Side-chain changes in a minibinder against a cyanobacterial DOMON-like protein

A surface made of beta strands and their flanking loops poses a mixed chemical problem. Nonpolar side chains lie beside hydroxyl groups and charges, so a binder has to cover the former without burying the latter unpaired. Here that surface belonged to a DOMON-like domain-containing protein from Cyanobacteriota, and the binder was a helical protein of 79 residues.

Target sequence: MAVPFLLKPFEPISDLAISGRVVRSQSALTVEYTLTGAVDELEVPPATSATPSRRDQLWQDTCFEVFIGIPDSTRYWEVNAAPNGDWNVYRFDDYRQAMVAESACQHVSSTWQSITKGYYLTLELSTGGWLAVDQPLELGISTVLKANSISYWALEHTGTEPDFHRRDSFSLVV

Starting binder sequence: MKKYSAEDKQGMLELLKLIAKYKGMTLEEALEKAKKDGEFAAKIYIMNHPFAKDIKEDDDLEKIGKELIEQLIEFYKQQ

Co-folded model of the target and the binder:
Amino acid sequence: MAVPFLLKPFEPISDLAISGRVVRSQSALTVEYTLTGAVDELEVPPATSATPSRRDQLWQDTCFEVFIGIPDSTRYWEVNAAPNGDWNVYRFDDYRQAMVAESACQHVSSTWQSITKGYYLTLELSTGGWLAVDQPLELGISTVLKANSISYWALEHTGTEPDFHRRDSFSLVV
Amino acid sequence: MKKYSAEDKQGMLELLKLIAKYKGMTLEEALEKAKKDGEFAAKIYIMNHPFAKDIKEDDDLEKIGKELIEQLIEFYKQQ
């Protein structure tokens, strides 16, 4: 069953919208992002690169993100997907603590493509073997958009500045 | 005049519910607001159907949206 979402910009923006859907299956978590509106100023490629790789610091440019928390635990993961197909998954023991690349994850599949009046990104994370199918997950969903300036988009902004790592912003349960 | 499927209308209502909640209004209030802004209504359709080929860059989004929102309101009344 797909769960729809709408991302909120931290600073008011009236001419762009980011919406999407989350689908959780037996073996995968898929997040679809649809970006619509005044997209001409975005510094993004028209389509996914042929040779995506695992990279650090993808959030310095346009980056689509999913944060995965476990109920009653301080442990969480940050999944990054860039429009060019580059990706990473980090594991944290607590708020911004003990960040390491998640070695159980060898690949995040993503596609990025233009659509009428916007862009569409699909992010698929294989969860078989490291996240139990019956384990409830608390998700934070966010996007960093780079155009003339950088804007920060999330399900919830719970602090006085953009901070996607705040656990009280992981408001989508799957 | 294009007729939108029940699946299209249901998906758009769910997305409009999210937008209404975000803005602190009821679904009914959001539908009334969408009646006054056909371009907004057409954008909701695009958000729900990013690969739809029946809307093009040069189309009159205001006109398409107004036709769409009339069908969406009728669908809602039948719930």

All structures and outcomes were computed rather than measured, so every effect on binding is a prediction. Each variant was built on the best design so far, called the reference, and compared with it. At the start, binder helix 1 lay against target P4, F5, L6 and K8, while helix 3, the following loop and helix 4 met target Q113, I115, T116, K117 and Y120.

Variant 1 carried E57->Q, in the binder loop after helix 3, and for predicted binding it was neutral. E57 had formed a salt bridge with target K117 and a hydrogen bond to its backbone. Q57 had a backbone hydrogen bond to K117 but no charge pair, suggesting that the salt bridge contributed little. The starting design remained the reference.

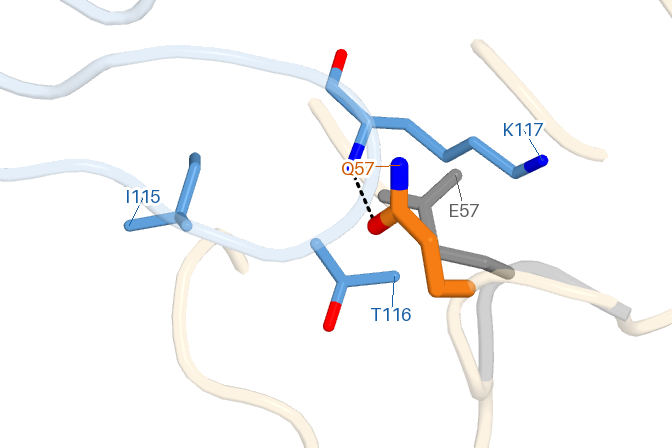
E57->Q beside target I115, T116 and K117, with the old side chain gray, the new one orange and target residues blue. Each close-up shows one of several predicted models, with close polar atoms joined by dashes; a bond that most other predictions lack is treated as absent in the text.

In variant 2, P50->S in helix 3 greatly boosted predicted affinity. P50 had rested against target I115 and Y120, whereas S50 only grazed R21 in a shifted pose. Binder F51 left target Q113, I115 and Y120, binder E14 reached P4, and binder M47 gained contact with A17 and a backbone hydrogen bond to S19. The benefit probably came from this repositioning, perhaps allowed by removing proline's backbone constraint. This became the reference.

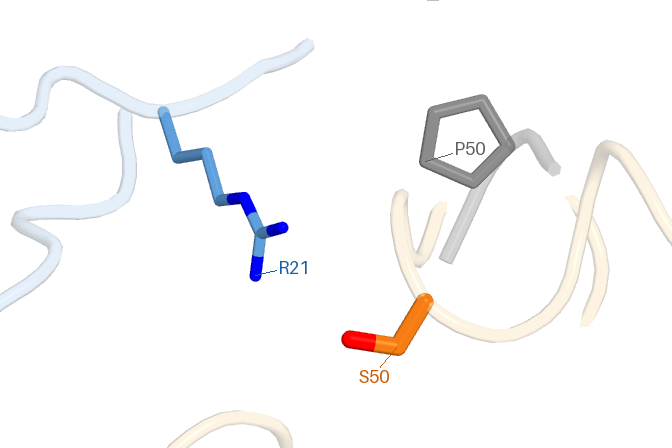
P50->S near target R21, with the old binder laid onto the new pose.

Variant 3 combined Y22->Q in helix 1, I46->L in helix 3 and E57->D in the loop, and in silico it lowered affinity sharply. Q22 kept tyrosine's contact with target L6 but lost K8, and L46 kept target K117 but lost T36. D57 gave up a marginal touch on target T116. Binder M47 and H49 also parted from target A17 and R21, respectively. Thinner packing along both helices may explain the drop, though no single change could be blamed. None was kept.

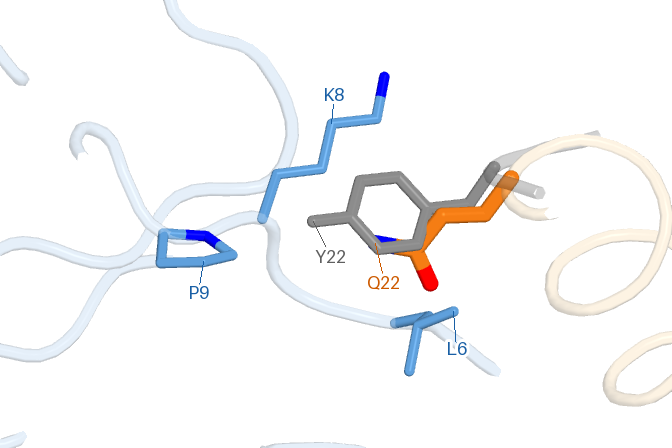
Y22->Q beside target L6, K8 and P9.

Variant 4, with H49->Y in helix 3 and K56->N in the loop, had higher predicted affinity than the reference. H49 had leaned on target R21. Y49 instead lay against I115 and Y120 and hydrogen-bonded to Q113, a patch suited to an aromatic ring with a polar tip. Position 56 only brushed target T116 before and after, while binder E57 settled against it. The contacts pointed to tyrosine as the likelier contributor, but it was not tested alone. Both changes were carried forward.

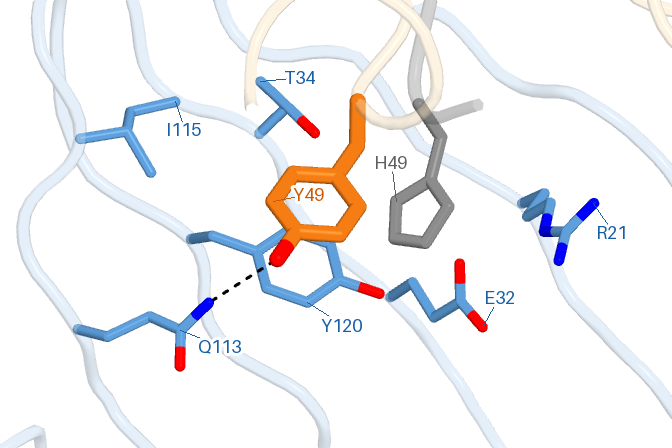
H49->Y among target R21, Q113, I115 and Y120.

Variant 5 paired L15->F in helix 1 with E57->R, a combination predicted to be strongly detrimental to binding. L15 had skimmed target F5 and S19, and the larger ring made fuller contact with P4 and S19. R57 largely withdrew from target T116. Arginine may have been unfavorable near target K117, or the ring may have been too bulky, but the contacts did not settle the cause. The reference stood.

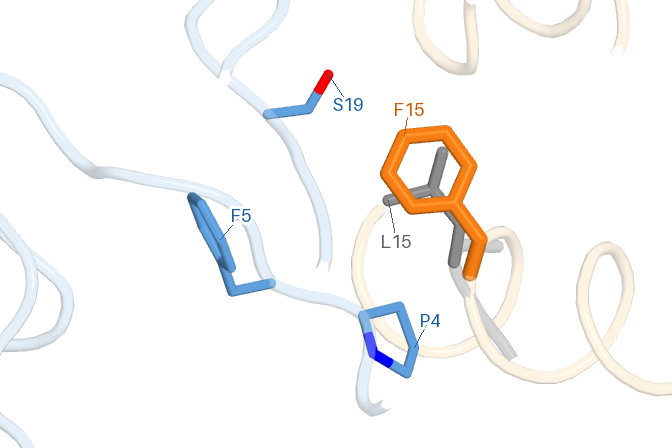
L15->F beside target P4, F5 and S19.

In variant 6, L15->I, the loop change I55->P and I64->V in helix 4 together left predicted affinity about the same. I15 engaged target P4, while P55 lost the packing and backbone hydrogen bond that I55 had made with target T116. Position 64 had no lasting target contact either way. Binder L18 moved from target P4 to L6, I19 also met L6, and Y49 reached T34. Gains and losses may have cancelled, and the changes were not kept.

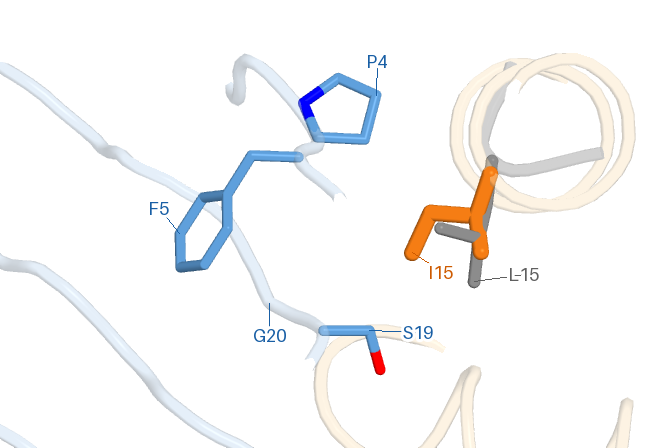
L15->I beside target P4, F5, S19 and G20.

Variant 7 made D8->A and Y22->Q, both in helix 1, and in the model it lowered affinity. Neither residue at binder position 8 engaged the target steadily. Q22 again held target L6 without reaching K8, although binder I19 gained contact with L6. Loss of the ring seemed the likelier cause, and the reference was retained.

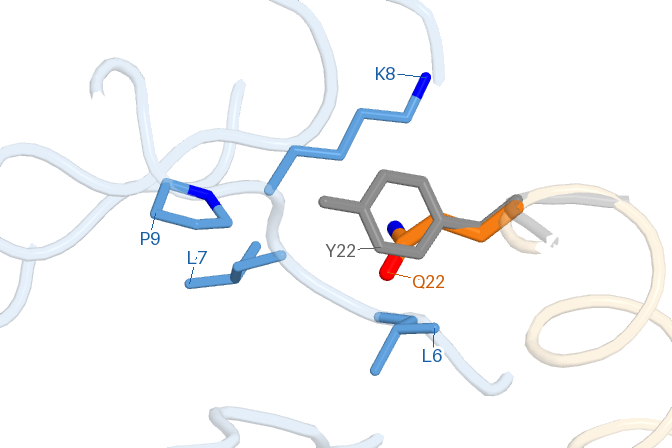
Y22->Q with target L6, L7, K8 and P9.

Variant 8, with Y22->Q alone, had lower predicted affinity than the reference. Contact with target K8 disappeared, as did that between binder E57 and target T116, while binder L18 and I19 joined Q22 on target L6. This isolated a cost for glutamine in this background, plausibly because a broad ring covers the aliphatic stem of a lysine better. The change was set aside.

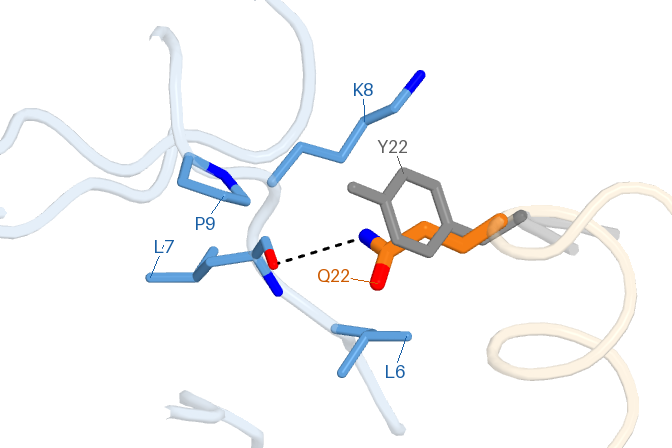
Y22->Q alongside the target stretch from L6 to P9.

Variant 9 joined Y22->M to I46->L, and for computed binding the pair was very detrimental. M22 touched target L6 but not K8, and L46 touched K117 but not T36. Binder L18 shifted from target P4 to L6, M47 lost A17, and Y49 lost I115. Both variants containing L46 had now fared very poorly, hinting that beta-branched isoleucine seated helix 3 better, although position 22 had changed each time too. Neither change was kept.

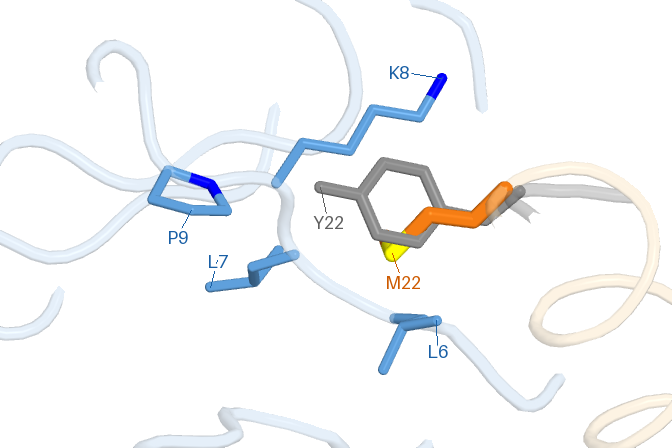
Y22->M beside target L6, L7, K8 and P9.

In variant 10, Y22->Q, A30->I in helix 2 and Y76->D in helix 4 together boosted predicted affinity. Q22 once more retained only target L6, and positions 30 and 76 had no stable target contact before or after. Binder L15 closed onto target P4 and S19, and L18 moved from P4 to L6. Meanwhile binder I46 lost target T36, and I55 lost its backbone hydrogen bond to T116. These contacts did not clearly explain the gain. Since Y22->Q alone had been unfavorable, one or both of the other changes presumably acted indirectly, perhaps through the arrangement of the helices. All three entered the reference.

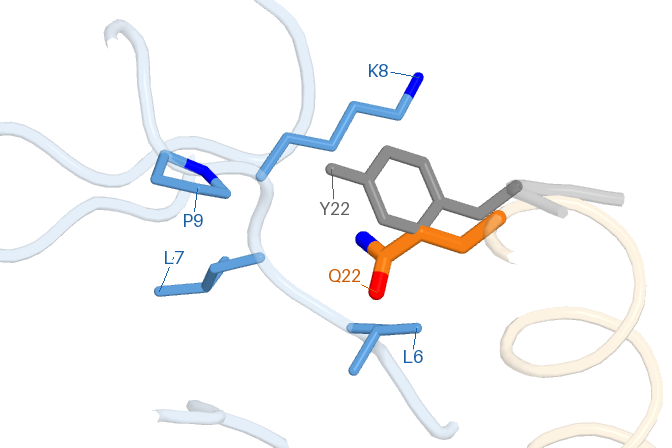
Y22->Q near target L6, L7, K8 and P9.

Variant 11 combined L15->I with M47->W in helix 3, and in silico it reduced affinity steeply. I15 kept target P4 but lost S19. W47 preserved methionine's contact with target A17 and backbone bond to S19, adding packing and a hydrogen bond at T36. Binder I46 regained T36 and K53 bonded to target Y120, but Q22 left L6 and Y49 lost its bond to Q113. The bulky indole may have won local contacts at the expense of the wider fit. The pair was dropped.

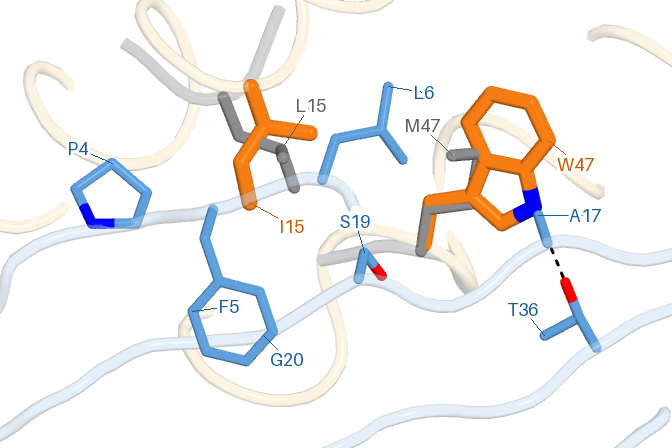
M47->W and L15->I with target P4, A17, S19 and T36.

Variant 12, with I19->M in helix 1, F51->H in helix 3 and K53->H in the loop, had much lower predicted affinity. M19 scarcely reached target L6, where I19 had sat. F51 had covered target A2, P4 and R21, whereas H51 kept only R21, adding a hydrogen bond to it. K53, though close to the like charge of R21, had formed a salt bridge with target E32 and lain along Y120, and H53 merely grazed these residues. New contacts from binder Q22 and I46 apparently could not replace the lost nonpolar cover and charge pair. The reference was unchanged.

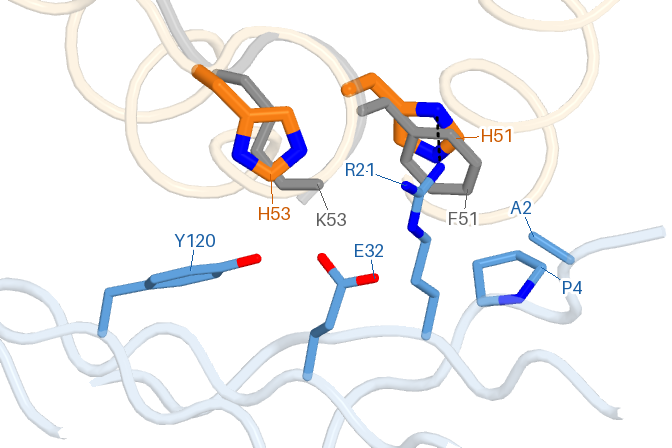
K53->H and F51->H among target A2, P4, R21, E32 and Y120.

Variant 13 carried L15->T and M47->N, which together were predicted to be detrimental to binding. T15 lost target S19 and only brushed P4. N47 kept the backbone bond to S19 and hydrogen-bonded to target T36, but left A17. Binder Y49 lost its bond to target Q113, while I46, E57 and L61 gained contacts with T36, T116 and K117, respectively. Smaller polar side chains were probably poor partners for proline and alanine. Neither was kept.

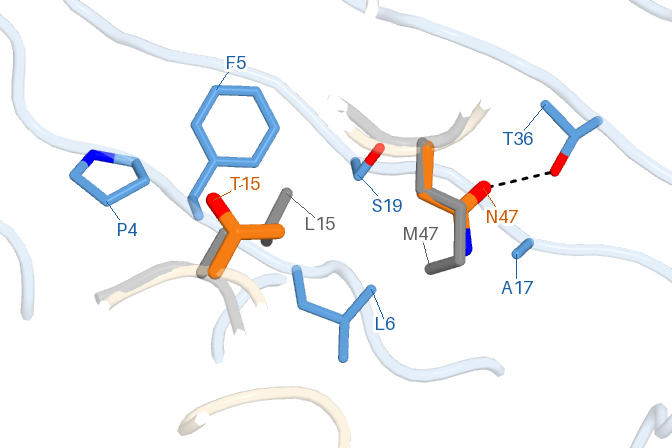
M47->N and L15->T with target P4, A17, S19 and T36.

In variant 14, I46->N, M47->A and S50->D, all in helix 3, severely compromised predicted affinity. N46 touched target T36 as well as K117, and A47 kept the backbone bond to S19 but lost A17. S50 had by now lain against target R21 and E32, with a backbone hydrogen bond to R21, and D50 traded these for a salt bridge with R21. Binder I55 regained target T116 and L18 regained P4, but E14 and L15 left P4, and L15 also left S19. Lost packing, and possibly a carboxylate near E32, seemed to outweigh the new charge pair. The reference stayed.

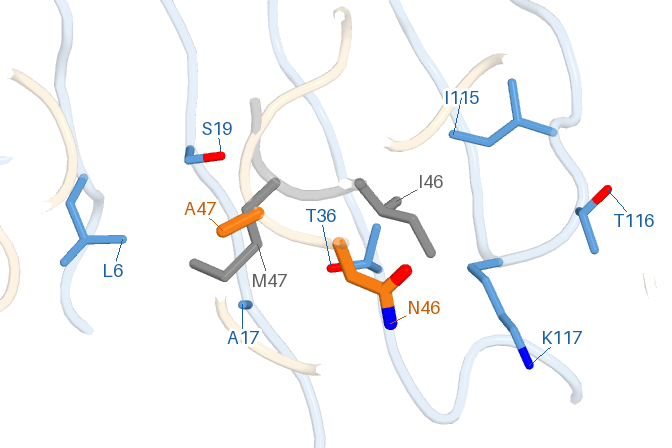
I46->N and M47->A with target A17, S19, T36 and K117.

Variant 15 made L15->V alone, which was not expected to alter affinity appreciably. V15 held target P4 but lost S19. Binder K43 and I46 gained target T36, S50 hydrogen-bonded to E32, and Y49 lost its bond to Q113. A smaller aliphatic residue thus appeared adequate, and the Q113 bond replaceable. The change was not adopted.

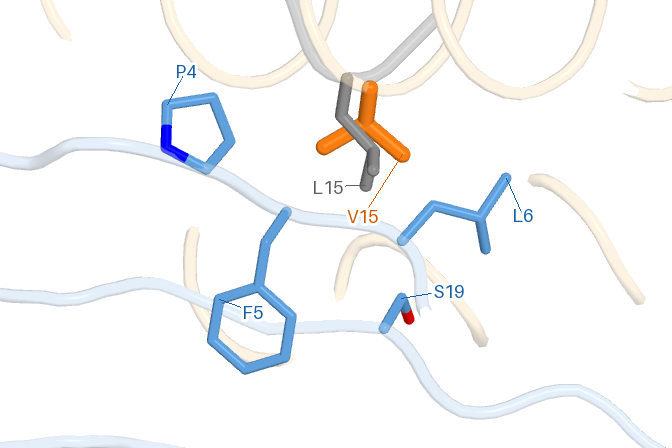
L15->V beside target P4, F5, L6 and S19.

The best design overall was variant 10, carrying Y22->Q, A30->I, H49->Y, P50->S, K56->N and Y76->D. Its predicted binding was far better than that of the start, and its interface was modelled with confidence.

Final binder sequence: MKKYSAEDKQGMLELLKLIAKQKGMTLEEILEKAKKDGEFAAKIYIMNYSFAKDINEDDDLEKIGKELIEQLIEFDKQQ

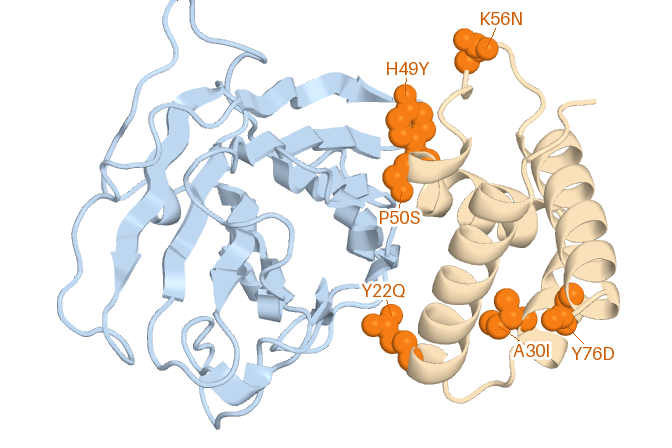
The whole final complex, with the target pale blue, the binder pale orange and side chains that differ from the start as orange spheres.

The predictions favored an interface carried by binder helices 1 and 3. On helix 1, aliphatic residues at 15, 18 and 19 covered target P4, F5 and L6, helped by E14, with leucine or valine serving at 15. At binder position 22, tyrosine beat glutamine in the direct comparison, and glutamine came out ahead only alongside I30 and D76.

On helix 3, the predictions favored serine over proline at 50, the clearest single gain. Combined changes suggested isoleucine at 46 against target K117, methionine at 47 against A17, tyrosine at 49 against I115 and Y120, phenylalanine at 51 over A2, P4 and R21, and a loop lysine at 53 paired with E32. They disfavored variants that put large rings at binder positions 15 or 47, leucine at 46, or polar residues in the nonpolar positions, even when these brought a new hydrogen bond or salt bridge.